Researcher: The target is a sterol-binding domain protein from Bacillota: MQFTEMLEKVRAGTESASVDGEPVFQFALSGDNGGDFYISVANGKGEVSEGQAEDADVTIEMSDENFNKLLHGKLNATTAFMVGKIKIKGDLSLAMKLQSLLG

The starting nanobody, numbered sequentially along its chain: QVQLVESGGGSVQAGGSLRLSCAASGKTSIINYLGWFRQAPGKEREGVAALLKSNGAAYYADSVKGRFTVSLDNAKNTVYLQMNSLKPEDTALYYCAALRVLGGGALLLGFTIYWGQGTQVTVSA

Backbone model:
């Protein structure tokens, strides 16, 4: 699955966000079909932008393969986090509050 | 509301073994996962092993598979990490973690995590 196709799926899932404030979530995907994007939350909605945010509140790192599995329901995010397939840097509590964004 | 107390850390030669314990107390009925993270100096905290309380399923980071075993004594609410064939790169502060699942999206994690104070493991060459 190519990076741009993954972004289209993310955009479809970000129409509402149950998160206080206006956090910025950076994603960094490794691998041949990886790339960087970020989700900016404002007015209860998430917006997806390619690249690196200047002031991300939290950074979420994983392989492109694992991200693809997450998007297709083939990887449990909690288990993946607990064993290091998903790495979270920055405000860990903030990442935990945005549970409905893609789900 | 959930308290975690680790023990069993120490110093050991490469190739040796240690067993870490983590006693959980408080509102432990709300916890879905028990597990272990570690943090080496200058590095980010990383997940090592996890156990799903409901069925005992165990999960491991690739770097520790075959060497570490996580287990749970339900009667004591105590999770263990058996660490065999230890290497200098296993040197870290080891944290017990308890995780309550609040709901789940495909990408973003819906959970609360409770941490212990950490117990030091030092592996000499």

Modeller: All structures and binding effects here are model predictions, so experiments might show something different.

Researcher: What happens if the nanobody takes A to I at position 50, Y to T at 59, G to T at 104 and F to Y at 111?

Modeller: Predicted affinity falls, and the starting design stays. The variant has no reliable placement, so I can only infer a cause. Isoleucine may crowd target M82, where A50 sits, while threonine may lack the reach of Y59 toward target T79.

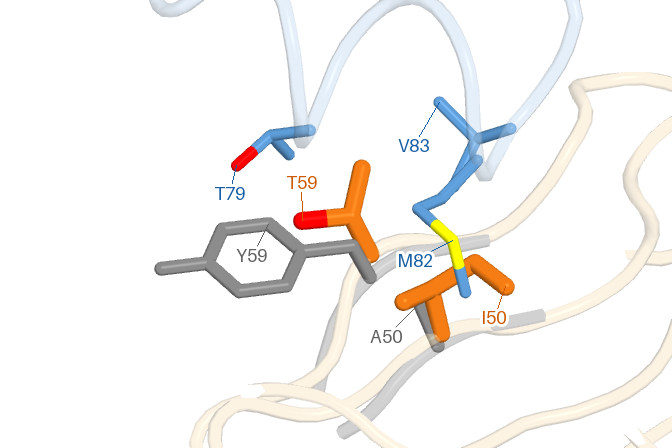
The swaps at 50 and 59, laid onto the earlier pose near target T79, M82 and V83, with old side chains gray, new ones orange and target residues blue. Throughout, dashed lines are the polar contacts of just the one model drawn; the text goes by what most predictions agree on, which may be fewer bonds.

Researcher: How about L to V at position 99, L to S at 107, L to R at 108 and F to M at 111, all in CDR3?

Modeller: Predicted affinity rises, making this the best design so far. V99 keeps target M82, and M111 holds target F81, trading M96 for T78. The polar residues at 107 and 108 give up the leucines' packing on target F27, F67, L98 and L102, so the contacts don't explain the gain.

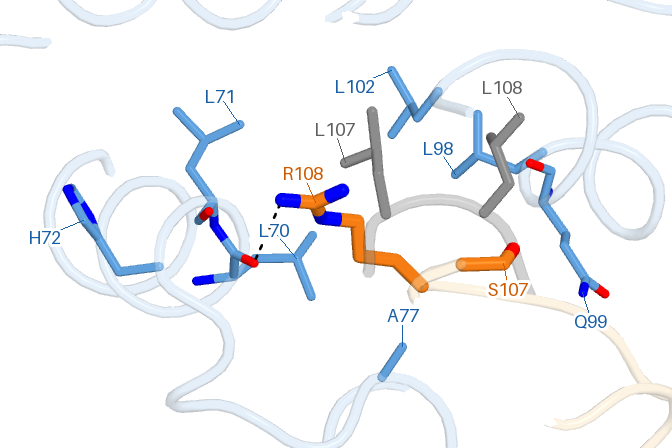
The swaps at 107 and 108 near target L70, A77, L98, Q99 and L102.

Researcher: From there, Y to L at position 59, V to L at 99, S to N at 107 and R to N at 108?

Modeller: Predicted affinity falls, so these are dropped. Binder L59 still meets target T79, and binder L99 still meets M82. Both asparagines merely graze the target, like the residues they replace, leaving no obvious cause.

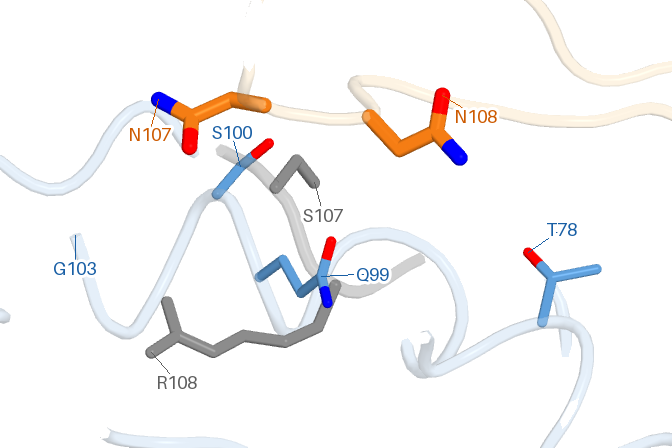
The swaps at 107 and 108 near target T78, Q99, S100 and G103.

Researcher: And A to W at position 50, L to Y at 102, L to I at 109 and M to E at 111?

Modeller: Predicted affinity falls sharply, and no dependable complex emerges. Tryptophan may be too bulky beside target M82, and glutamate could bury a charge against target F81. Neither is tested alone.

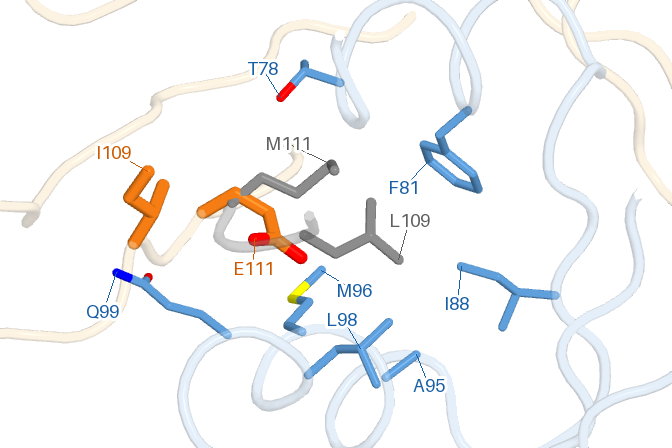
The swaps at 109 and 111 on the earlier pose, near target T78, F81, I88 and L98.

Researcher: What about G to Q at position 103, L to G at 109, T to V at 112 and I to Q at 113?

Modeller: This variant's predicted affinity falls, although binder Y33 gains a hydrogen bond to target T79. Glycine has no side chain to replace L109 against target A77 and L98, and Q113 loses the isoleucine's hold on target F81. Lost hydrophobic packing is a plausible cause.

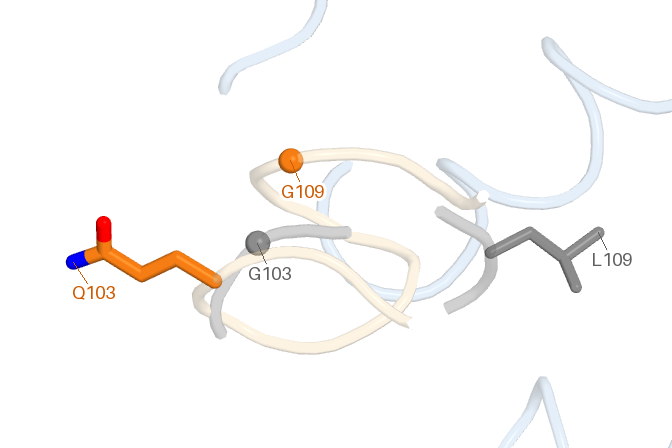
The swaps at 103 and 109, with no target residue close enough to draw.

Researcher: Take Y to I at position 33, S to T at 107, R to L at 108 and I to W at 113.

Modeller: Predicted affinity falls a long way, with the binding mode left uncertain. Y33 in CDR1 lies across target T78, T79 and M82, which a shorter isoleucine may not cover. Tryptophan might also be too large beside target F81.

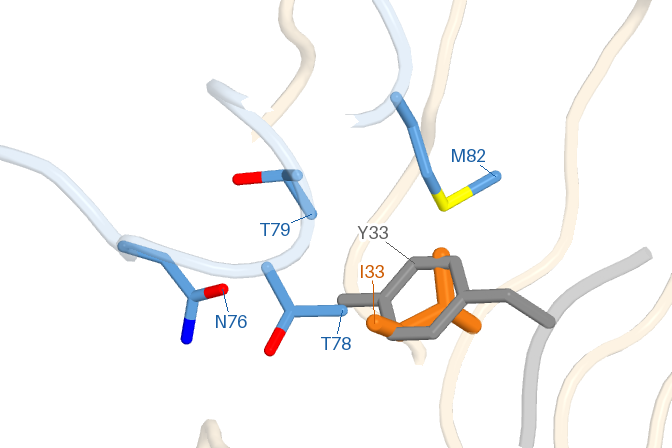
The swap at 33 near target N76, T78, T79 and M82.

Researcher: What do A to P at position 106, L to F at 109, M to F at 111 and I to V at 113 do?

Modeller: Predicted affinity rises, and this becomes the best design so far. F109 keeps target A77 and L98 and adds L70, I86, I88 and L102, suggesting that the ring fills a hydrophobic pocket better than leucine. Unlike the alanine, P106 forms a backbone-to-backbone hydrogen bond with target A77. F111 retains target T78 and F81, and V113 adds L92. The credit belongs to the set.

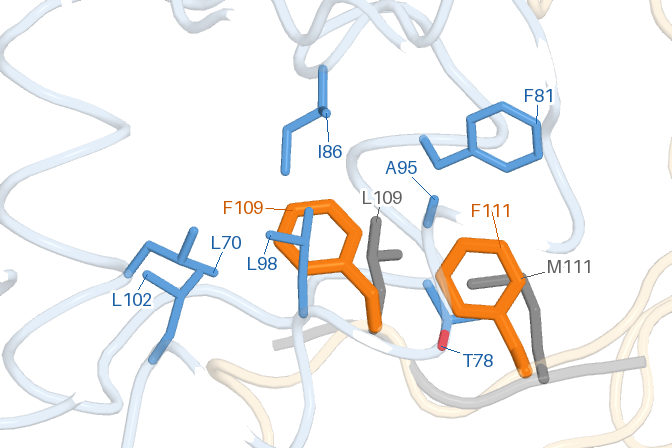
The swaps at 109 and 111 among target L70, T78, F81, I86 and L98.

Researcher: On that design, S to R at position 54, G to A at 110 and T to E at 112?

Modeller: Predicted affinity holds steady, so nothing is adopted. Binder position 54 has no lasting target contact either way, and A110 only brushes the target. Binder positions 102 and 112 let go of target M96 while F111 picks it up, which may compensate.

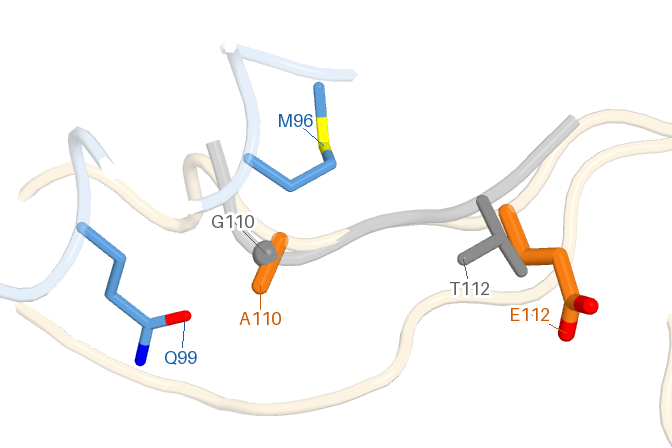
The swaps at 110 and 112 near target M96 and Q99.

Researcher: And G to P at position 104, R to S at 108 and T to Y at 112?

Modeller: There is little change in predicted affinity. Proline skims target Q99 as glycine does. S108 loses the arginine's packing on Q99 and its hydrogen bond to the backbone of target G103, and Y112 leaves target M96. Those contacts seem dispensable.

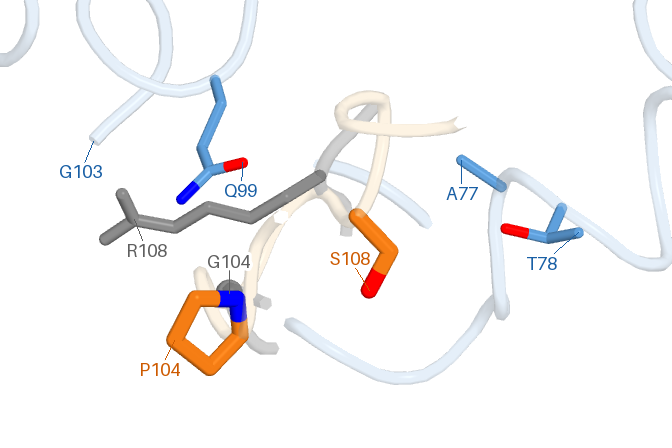
The swaps at 104 and 108 near target A77, T78, Q99 and G103.

Researcher: What about G to R at position 103, P to F at 106, F to L at 109 and V to Y at 113?

Modeller: Predicted affinity falls steeply, and the variant cannot be placed with confidence. Leucine probably fills less of the pocket around target L70 and I86. Tyrosine at 113, like tryptophan earlier, may not fit beside target F81.

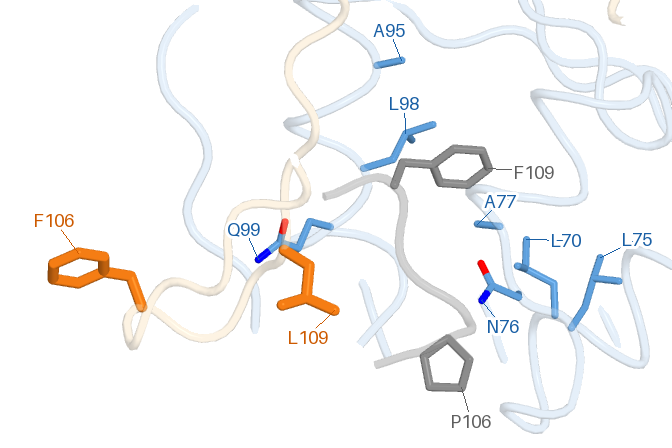
The swaps at 106 and 109 on the earlier pose, near target L70, N76, A77 and L98.

Researcher: How do P to I at position 106, R to S at 108 and G to A at 110 fare?

Modeller: Predicted affinity stays level. I106 adds packing on target N76 and keeps the bond to A77, which uses backbone atoms and so needn't depend on proline. S108 hydrogen-bonds to target Q99 in place of the arginine's contacts, and A110 remains peripheral.

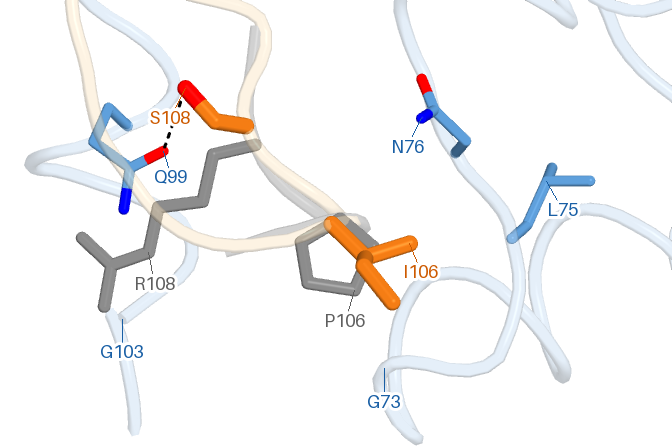
The swaps at 106 and 108 near target L75, N76, Q99 and G103.

Researcher: Then G to D at position 105, P to I at 106, R to S at 108 and T to E at 112?

Modeller: Predicted affinity hardly moves. I106 again meets target N76 and A77, and S108 rests on target Q99. D105 stays clear of the target and E112 loosens from target M96, so neither charge is likely to be buried.

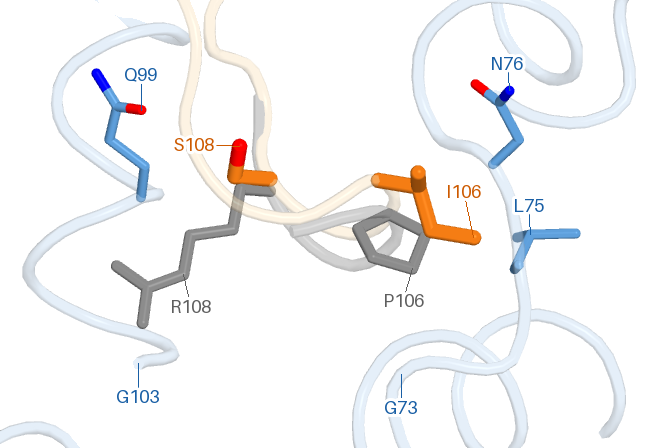
The swaps at 106 and 108 beside target G73, N76, Q99 and G103.

Researcher: And N to D at position 32, S to A at 54, R to S at 108 and G to A at 110?

Modeller: Predicted affinity is about the same, so the best design so far stands. Binder positions 32 and 54 lack stable target contacts before and after. S108 keeps the packing on target Q99, and A110 makes only glancing contact.

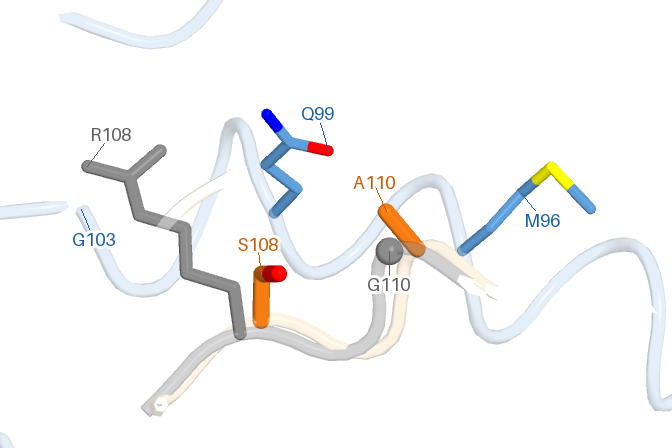
The swaps at 108 and 110 near target M96, Q99 and G103.

Researcher: What follows from S to E at position 107, R to L at 108, F to K at 109 and G to L at 110?

Modeller: Predicted affinity falls heavily, and the nanobody shifts. K109 is out of the pocket, plausibly because burying its charge is costly. E107 loses the serine's contact with target L70, and L108 leaves target Q99. L110 finds target K97, which apparently doesn't compensate.

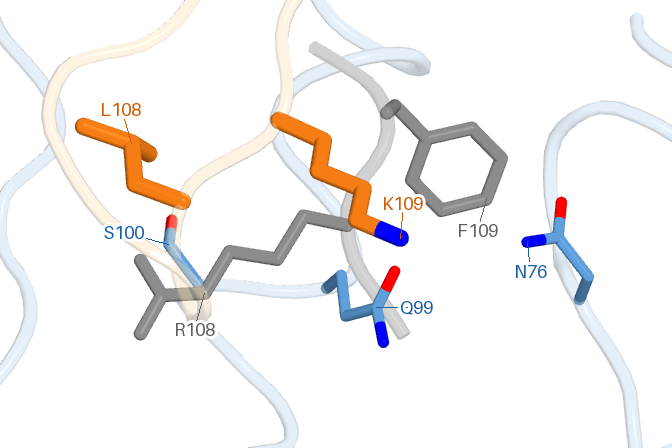
The swaps at 108 and 109 near target N76, Q99 and S100.

Researcher: How about L to V at position 34, Y to E at 59, S to M at 107 and F to L at 109?

Modeller: Predicted affinity falls, despite a salt bridge from E59 to target K85. The nanobody repositions, with M107 on target V19 and K97, and L109 outside the pocket on M96 and K97. Framework residues F37, E44 and V48 lose their contacts with target F81, K89 and M82, respectively. These losses likely outweigh the new contacts.

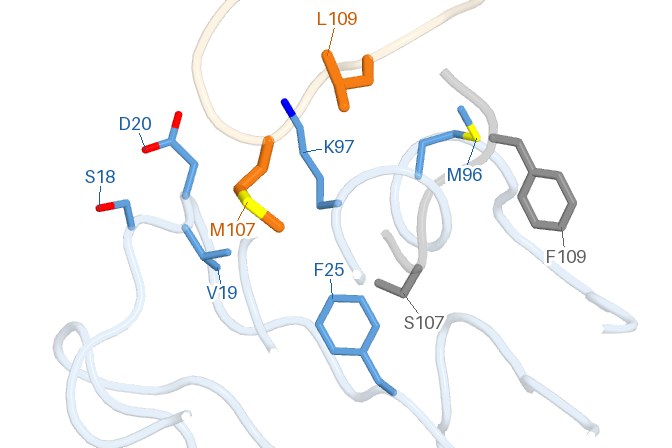
The swaps at 107 and 109 near target V19, F25, M96 and K97.

Researcher: And A to G at position 58, P to I at 106 and G to N at 110?

Modeller: Predicted affinity rises, and all three swaps are kept. Where glycine only grazes target Q99, N110 packs against it and forms a hydrogen bond. I106 adds target N76, binder V99 and V101 gain target T78, and S107 bonds to the backbone of target K74. Earlier variants with I106 are neutral, so N110 is an appealing explanation, though G58 could act indirectly without touching the target.

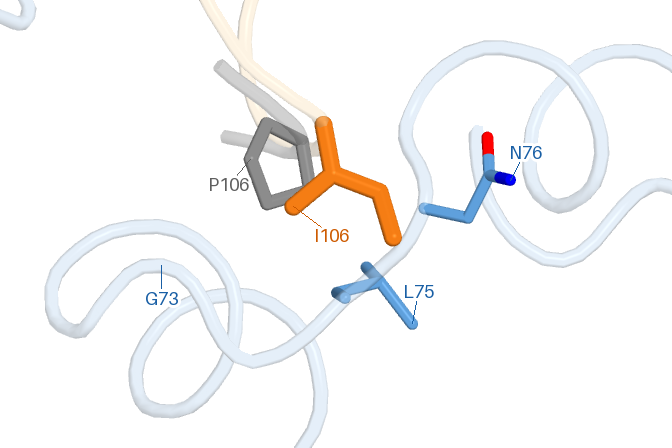
The swap at 106 near target G73, L75 and N76.

Researcher: Which design is best overall?

Modeller: That last variant, with a confidently modelled interface and predicted affinity far above the start: QVQLVESGGGSVQAGGSLRLSCAASGKTSIINYLGWFRQAPGKEREGVAALLKSNGAGYYADSVKGRFTVSLDNAKNTVYLQMNSLKPEDTALYYCAAVRVLGGGISRFNFTVYWGQGTQVTVSA

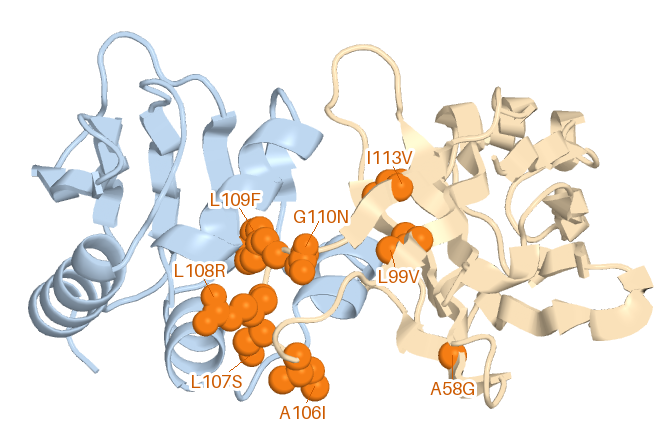
The final complex, with the target pale blue, the binder pale orange and side chains that differ from the start as orange spheres.

Researcher: So what does this target want from a binder?

Modeller: The predictions favor a hydrophobic core, with F109 in the pocket lined by target L70, A77, I86 and L98, F111 against target F81, and a modest aliphatic residue at 113 by target L92. Binder Y33, F37, A50, Y59 and V99 cover the target's helical face from T78 to M82.

Around that core, they favor hydrogen bonds from the binder's backbone at 106 to target A77, from S107 to the target's K74 and L75 backbone, and from N110 to target Q99. Binder positions 54, 108 and 112 tolerate some variety.

They disfavor variants with charge at 109 or 111, a smaller side chain at 109, more bulk at 50 or a large ring at 113, though each warning comes from swaps made in combination.